# Minibinder contacts on an ImmA/IrrE family metallo-endopeptidase

An arginine on a helix of the target, an ImmA/IrrE family metallo-endopeptidase from Bacillales, offered a positive charge at the edge of a largely hydrophobic site. The starting design against it was an 83-residue minibinder. Nothing here was measured; all structures and outcomes are predictions.

Target sequence: MIPTQVKVAGIDYTVQEVEGFVEEHELGGQVIYHKGKIKIDSAMCKTKKEQIFVHELTHAIFMEAGYDEQDEDMVNRLSIVLYQVLKDNRLQFGKD

Starting binder sequence: NRPQTPEEQAALRRFIEQFAARVVEADPDGAFERLSDEEAMDIMFNLLFGVIGEALGITSEEQARRAARLLVDELERRYRAKQ

This is the structural model for those sequences.
């Protein structure tokens, strides 16, 4: 289950599930740094939503460290590894 | 801020070992290996000071920095062993 709010380096990001996001934007999710917002397509299955959330969270982690020019391949690889480790350890994101 | 429980300490060690091993395995071209110590610390600190670190009982910047140092050192150790 993905949270509705997460903290990255002291910055609060809201997390919103959006209907039709993939159909309208051709993306599973998006991070909007200046608003502190992560959007995730609502129609994806549970584990895909979780994986995409971790992907967008990884972008936020890099951005808040001052790395605004990011290699999408590096973010993709790191986020996949991160999701696997979180799942393997049954770590839950935030509480609603 | 509060101290981590023994269970949280064990979970953190497990996370560090598993995450470092998988990052090195996923990085055959050395993109992450080429990060400077400072760059790696900045990224791992942000990873650990927030939602993920909270799940591991990290509640302060001091705890997050200490954990990030352990994680970065483990990454460096594993990259050296690979050579």
């Amino acid at each position: 289950m993905i949270p509705t709010q997460v903290k990255v380096a002291g910055i609060d990001y809201t997390v919103q599930e959006v209907e039709g996001f993939v159909e309208e934007h051709e993306l599973g999710g998006q991070v909007i740094y200046h608003k502190g917002k992560i959007k995730i397509d609502s129609a994806m299955c549970k584990t895909k939503k979780e994986q995409i959330f971790v992907h967008e969270l990884t972008h936020a982690i890099f951005m808040e460290a001052g790395y605004d020019e990011q290699d999408e391949d590096m973010v993709n690889r790191l986020s996949i590894v991160l999701y696997q480790v979180l799942k393997d350890n049954r770590l839950q994101f935030g509480k609603d | 801020n509060r101290p981590q429980t023994p269970e949280e300490q064990a979970a953190l060690r497990r996370f560090i070992e598993q995450f470092a091993a998988r990052v090195v395995e996923a990085d055959p071209d050395g993109a992450f290996e080429r990060l400077s110590d400072e760059e790696a610390m900045d990224i791992m600190f942000n990873l650990l000071f927030g939602v993920i670190g909270e799940a591991l009982g990290i509640t302060s910047e001091e705890q997050a920095r200490r954990a990030a140092r352990l994680l970065v050192d483990e990454l460096e150790r594993r990259y050296r062993a690979k050579q």

That arginine, target Arg77, formed a salt bridge with binder Asp27. The binder's helix 1 covered target Leu78, Val81, Leu82 and Val85, while its helix 3 reached target Leu57, Ile61 and Phe62. Each set of replacements was made in the best binder so far, called the working design.

## Helix 1 and the Val81 surface of the target

The complex bearing p.Arg14Met+p.Phe19Met+p.Ile43Asn was predicted to be far looser than the starting one. Binder Met19 lost the ring's contact with target Leu78, while positions 14 and 43 kept their partners. Poorer hydrophobic coverage may have contributed, although no replacement was tested alone.

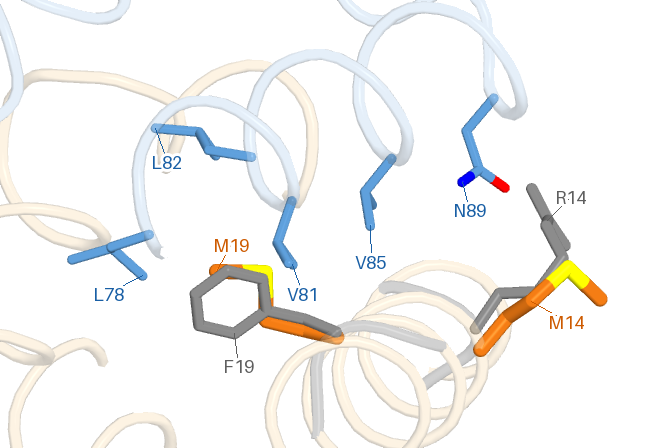
Binder p.Arg14Met+p.Phe19Met, with old side chains gray and new ones orange, beside target Leu78, Val81, Leu82, Val85 and Asn89 in blue. Each close-up shows one of several predicted models, with close polar atoms joined by dashes; the text follows the consensus of the predictions, so the two can differ.

With p.Gln18Tyr+p.Arg22Phe applied, predicted binding was greatly reduced. Binder Gln18 had hydrogen-bonded to target Asn89, and Arg22 had paired with target Asp88. The new binder could not be placed reliably, leaving the cause unclear.

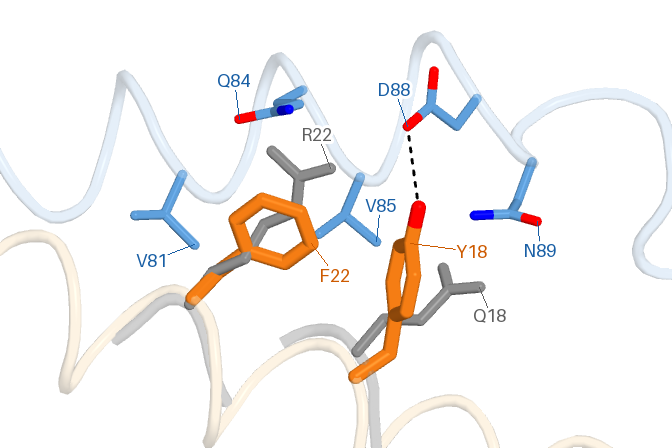
Binder p.Gln18Tyr+p.Arg22Phe near target Val85, Asp88 and Asn89.

With p.Phe19Ile+p.Arg22Tyr+p.Gly50Tyr in place, the modelled binder fell far short of the working design. Binder Phe19 had covered the target's leucines and valines, and Gly50 had grazed target Lys7. Losing the ring or crowding the glycine site might have hurt, but no dependable structure emerged.

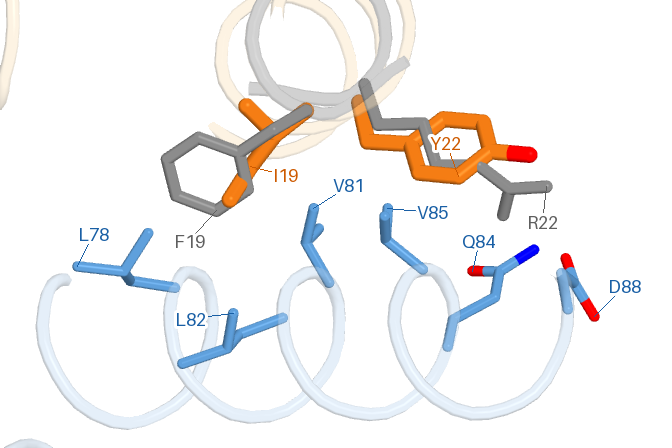
Binder p.Phe19Ile+p.Arg22Tyr beside target Leu78, Val81, Leu82 and Asp88.

Once p.Arg22Leu+p.Phe49Asp was introduced, computed binding became neither appreciably tighter nor weaker. Binder Leu22 still rested on target Val81 without the salt bridge, and Asp49 stayed peripheral. The bridge seemed dispensable, though a new hydrogen bond from binder Glu39 to target Tyr67 may have compensated.

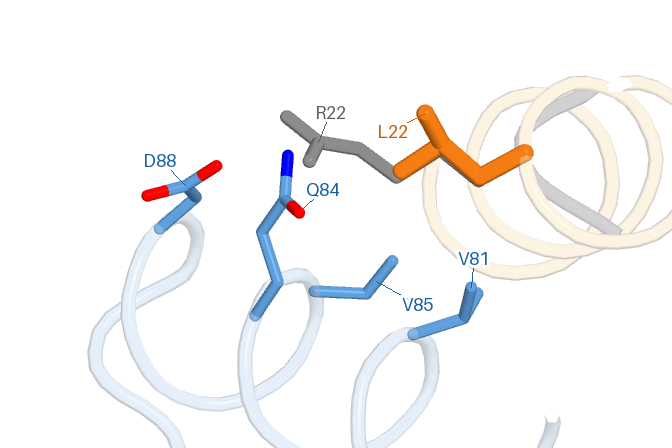
Binder p.Arg22Leu with target Val81, Gln84, Val85 and Asp88.

Once it carried p.Arg22Trp+p.Asn46Lys+p.Gly50Tyr, the binder was expected to bind much more loosely. Binder Asn46 had hydrogen-bonded to the target backbone at Ile61 and Glu64. Every new side chain was larger, but the uncertain placement left crowding only a guess.

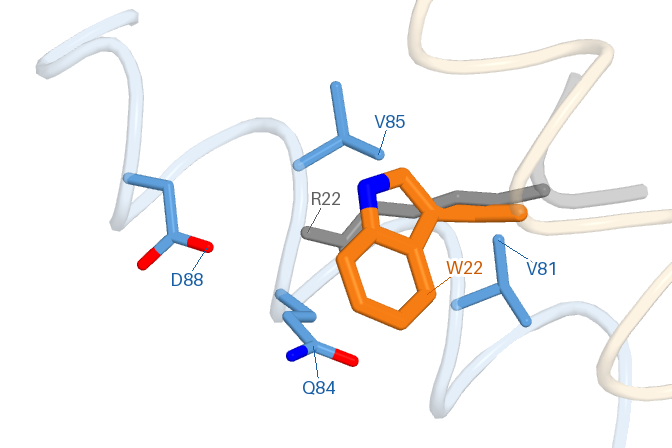
Binder p.Arg22Trp near target Val81, Gln84, Val85 and Asp88.

The complex with p.Phe19Ala+p.Ala26Leu+p.Glu54Asn was modelled as far looser than that of the working design. Its geometry was unresolved. Alanine could hardly cover the surface that binder Phe19 had occupied, making it a likelier cause than the loss of Glu54, which had no steady target partner.

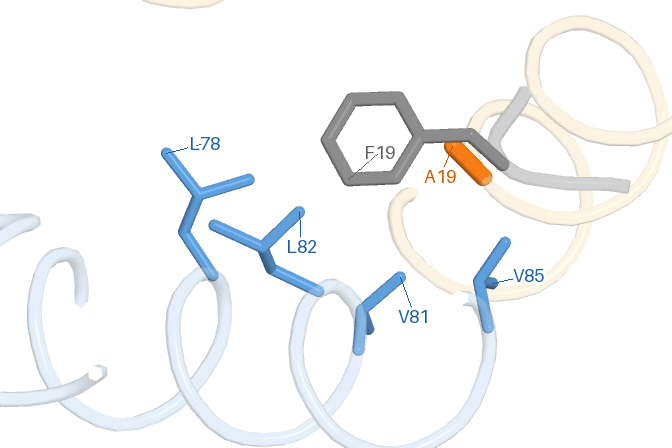
Binder p.Phe19Ala facing target Leu78, Val81, Leu82 and Val85.

## Helices 2 and 3 and the end of helix 1

With p.Ala26Arg+p.Asp42Phe+p.Val51Ala applied, computed binding dropped sharply. Binder Arg26 and Phe42 gained contact with target Val81 and Ala65, respectively. Ala51, however, only skimmed the region where valine had nestled against target Val6, Leu57 and Phe93, suggesting an underfilled hydrophobic patch.

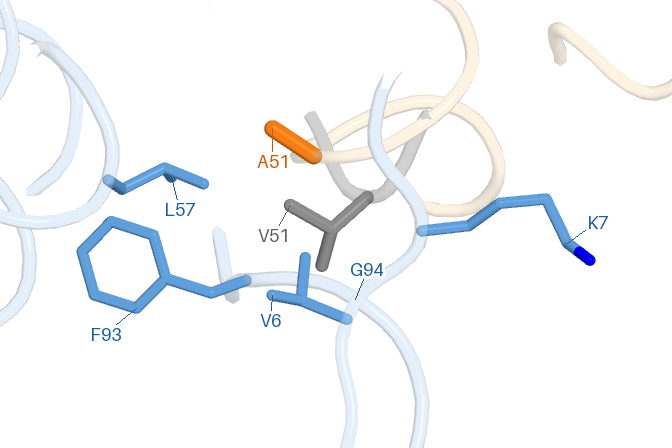
Binder p.Val51Ala among target Val6, Leu57 and Phe93.

With p.Phe32Leu+p.Glu33Gly+p.Ala67Phe in place, the binder was predicted to roughly match the working design. Binder Leu32 retained contact with target Met74 and Leu78, so an aliphatic side chain apparently sufficed. Binder positions 33 and 67 had no lasting target contact before or after.

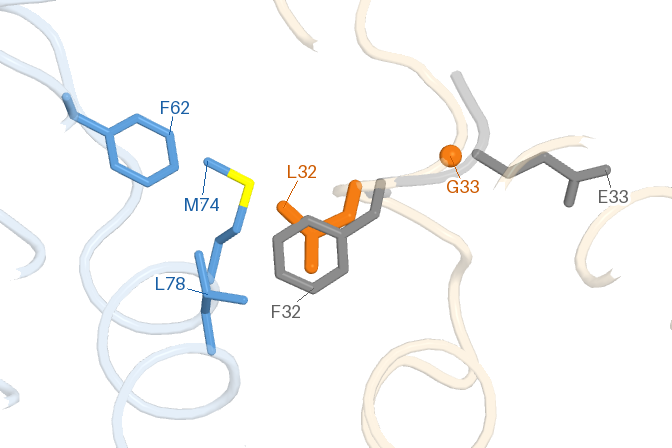
Binder p.Phe32Leu+p.Glu33Gly with target Phe62, Met74 and Leu78.

Once p.Arg22Ser+p.Asp42Gly+p.Asn46Asp was introduced, predicted binding weakened. Binder Ser22 lacked the salt bridge, and Asp46 hydrogen-bonded to the target backbone at Ala65 instead of Ile61 and Glu64. A carboxylate beside target Glu64 may have been unfavorable, though its effect was not isolated.

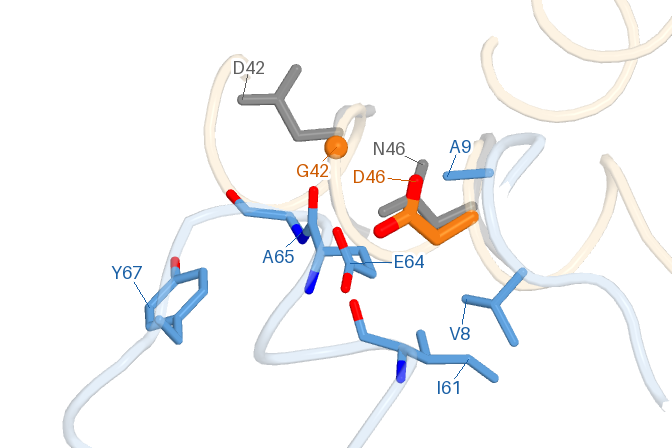
Binder p.Asp42Gly+p.Asn46Asp beside target Ile61, Glu64 and Ala65.

As the p.Phe32Val+p.Gly50Gln+p.Leu56Asp variant, the binder was computed to hold the target far more loosely. Binder Val32 no longer reached target Met74, Asp56 lost the leucine's contact with target Leu91, and Gln50 leaned on target Lys7. The whole binder shifted, perhaps because separate hydrophobic supports were weakened together.

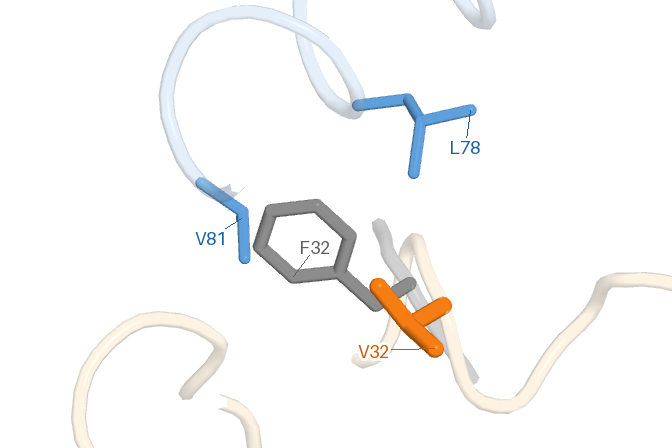
Binder p.Phe32Val near target Leu78 and Val81, with the old binder overlaid on the new pose.

The complex bearing p.Arg22Ser+p.Ala26Trp+p.Phe49Ala was expected to be looser than with the working design. Binder Trp26 lay against target Arg77, but that arginine lost its hydrogen bond to the binder backbone and its bridge to binder Asp27. With the bridge to target Asp88 also gone, the added bulk apparently could not repay the polar losses.

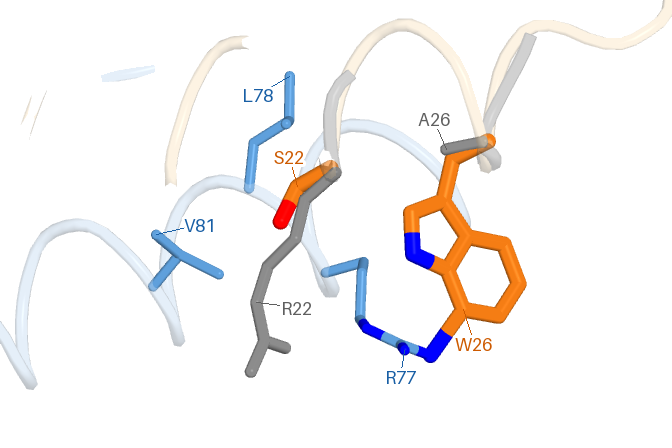
Binder p.Arg22Ser+p.Ala26Trp near target Arg77, Leu78 and Val81, with the old binder superposed on the new pose.

With p.Phe19Leu+p.Leu47Tyr+p.Val51Glu applied, modelled binding was reduced. Binder Tyr47 gained a hydrogen bond to target Thr58, but Leu19 fell short of target Leu78, and Glu51 gave up target Val6 and Leu57. A charge probably suited that nonpolar patch poorly.

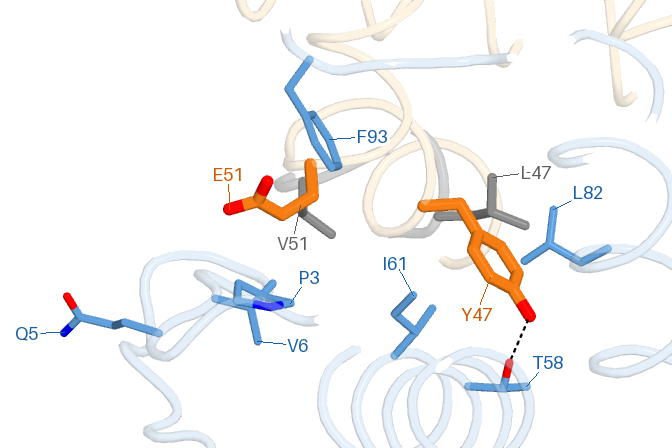
Binder p.Leu47Tyr+p.Val51Glu with target Val6, Thr58, Ile61 and Phe93.

With p.Val23Leu+p.Ala26Arg+p.Glu38Pro in place, the binder was predicted to outbind the working design, and all three replacements were carried forward. Binder Leu23 settled on target Val81, which valine had only brushed. Arg26 reached target Ile80 and Val81 while keeping its backbone hydrogen bond, and Pro38 stayed off the interface. Fuller nonpolar coverage plausibly helped.

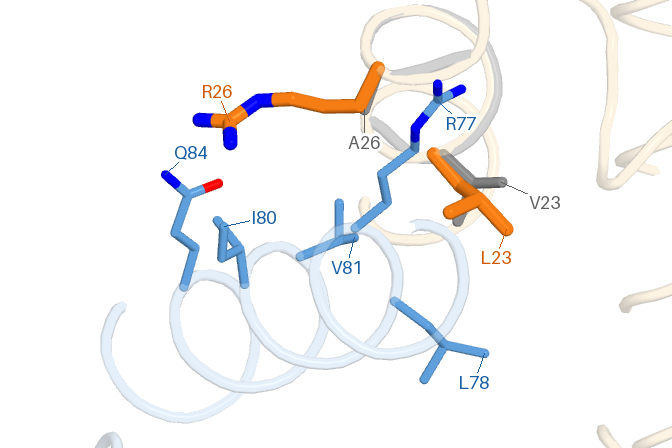
Binder p.Val23Leu+p.Ala26Arg beside target Arg77, Ile80 and Val81.

## Along helix 3 and around the rim

Once p.Ile43Glu+p.Leu48Met was introduced, computed binding tightened, and this became the working design. Binder Met48 reached target Ile61 and Leu82, where leucine had made no steady contact. Position 43 traded target Phe62 and Tyr67 for Ala65, while binder Met44 took up target Ile61 and Phe62. Flexible methionines may have fitted this hydrophobic surface better.

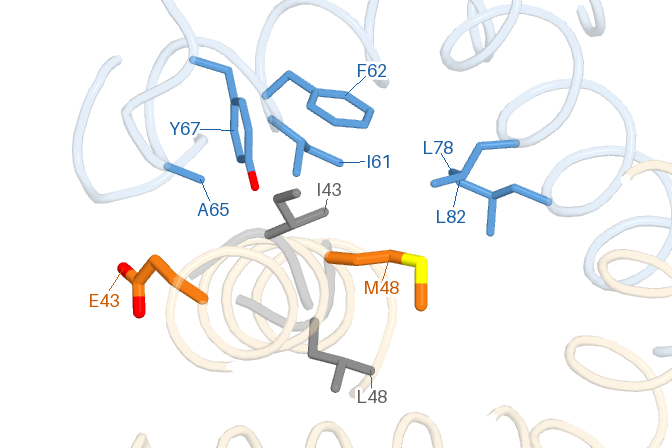
Binder p.Ile43Glu+p.Leu48Met with target Ile61, Phe62, Ala65 and Leu82.

Once it carried p.Pro28Thr+p.Ser36Ala+p.Ala55Pro, the binder was expected to bind more tightly, and the set joined the working design. Binder Pro55 rested against target Leu91, which alanine had merely grazed, while Thr28 and Ala36 made little or no contact. Binder Leu23, Met41 and Phe45 also gained contacts, so the benefit may have been distributed.

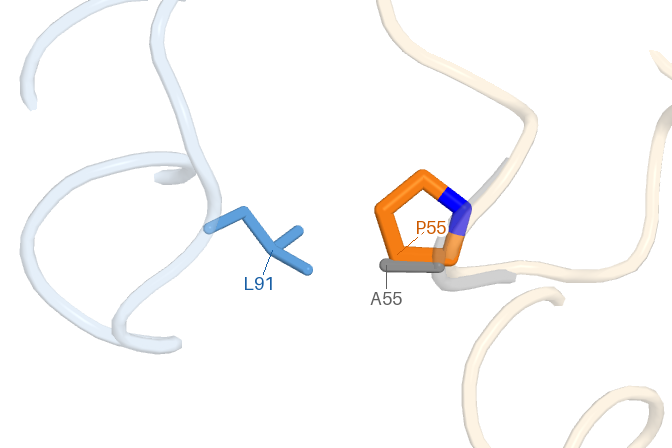
Binder p.Ala55Pro next to target Leu91.

The complex with p.Leu35Ala+p.Val51Phe+p.Ile52Leu was predicted to be looser than with the updated working design. Binder Ala35 met target Met74, and Leu52 kept target Leu86. Phe51 exchanged target Val8 and Ile61 for Val6 and Gly94, and binder Met48 also lost target Ile61, suggesting that the ring was too bulky to sit as valine had.

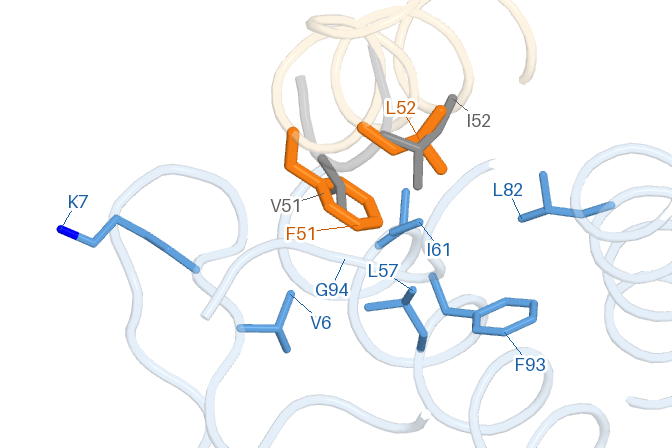
Binder p.Val51Phe+p.Ile52Leu among target Val6, Leu57, Ile61 and Gly94.

With p.Ala40Lys+p.Glu43Ile applied, modelled binding fell steeply. Binder Lys40 lost the alanine's contact with target Tyr67, while Ile43 returned to target Phe62 and Tyr67. Farther away, binder Leu23 lost target Arg77 and Leu78, and binder Asp29 approached the like-charged target Asp73.

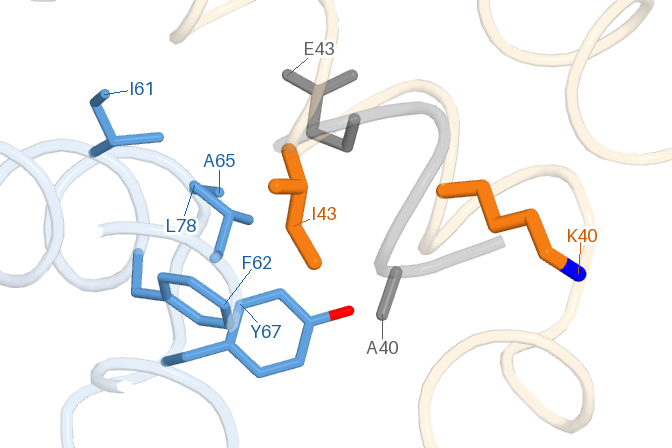
Binder p.Ala40Lys+p.Glu43Ile near target Phe62, Ala65 and Tyr67.

With p.Ala40Ile+p.Glu43Ile in place, the binder was computed to be about level with the working design, which was retained. Binder Ile40 and Ile43 preserved contact with target Tyr67 and Ala65, respectively. Only position 40 differed from the preceding design, implicating lysine in that loss, probably because a nonpolar side chain sat better against the tyrosine.

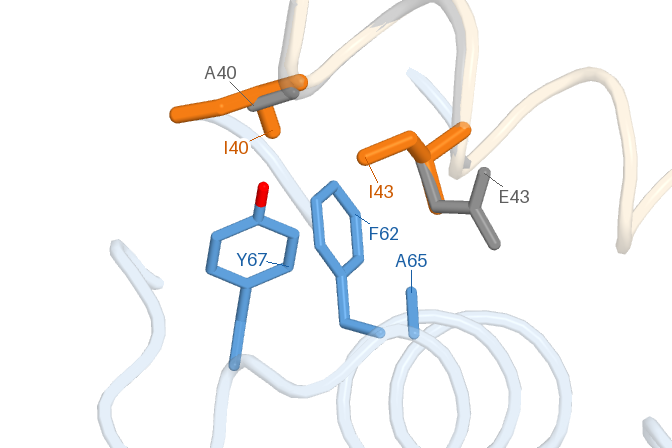
Binder p.Ala40Ile+p.Glu43Ile beside target Phe62, Ala65 and Tyr67.

As the p.Arg22Phe+p.Ala36Glu variant, the binder was predicted to bind much as before, and neither replacement was kept. Binder Phe22 spread over target Val81, Gln84 and Val85, perhaps offsetting the lost salt bridge, while Glu36 found no stable partner. Phenylalanine at 22 was thus tolerated, at least in this background.

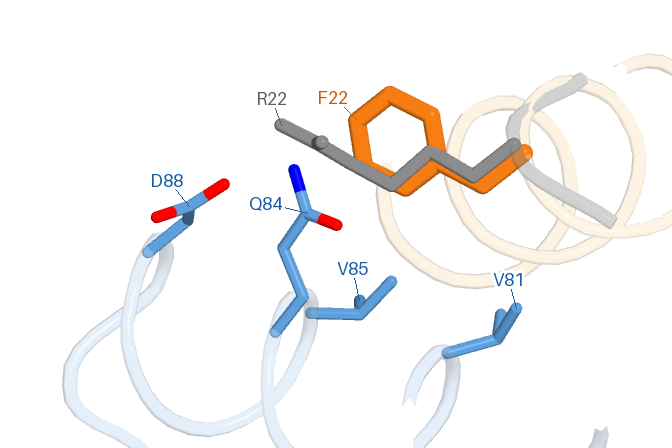
Binder p.Arg22Phe with target Val81, Gln84, Val85 and Asp88.

## The whole interface

The best design combined p.Val23Leu+p.Ala26Arg+p.Glu38Pro, p.Ile43Glu+p.Leu48Met and p.Pro28Thr+p.Ser36Ala+p.Ala55Pro. It was predicted to bind far better than the start, with a confidently modelled interface.

Final binder sequence: NRPQTPEEQAALRRFIEQFAARLVERDTDGAFERLADPEAMDEMFNLMFGVIGEPLGITSEEQARRAARLLVDELERRYRAKQ

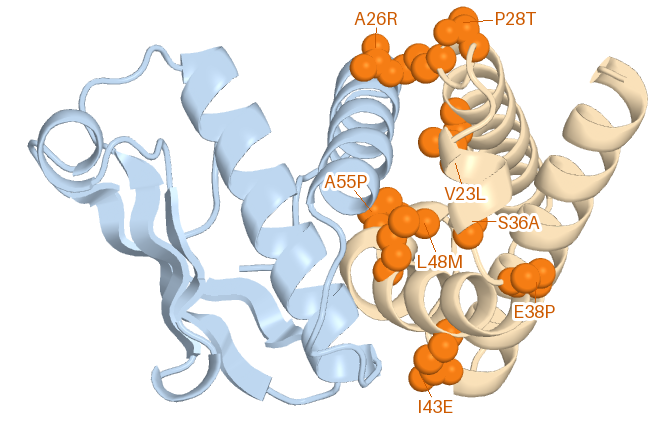
The final complex, with the target pale blue, the binder pale orange and side chains that differ from the start as orange spheres.

The predictions favored broad hydrophobic coverage, although grouped replacements left individual contributions uncertain. Binder Phe15, Phe19, Leu23 and Phe32 covered the target helix from Met74 to Val85, with leucine also tolerated at 32. Binder methionines 41, 44 and 48 spanned target Ile61, Phe62, Leu78 and Leu82. Compact binder Val51 fitted against target Val8, Leu57 and Ile61, binder Pro55 and Leu56 met target Leu91, and alanine or isoleucine at binder position 40 suited target Tyr67.

At the rim, the favored design paired binder Asp27 and Asp29 with target Arg77, and binder Glu54 with target Lys95, whereas the bridge to target Asp88 appeared optional. The predictions argued most directly against lysine at binder position 40. They also disfavored every combination that replaced binder Phe19 or Asn46, enlarged Gly50, put a charge at 56, or made Val51 smaller, charged or aromatic.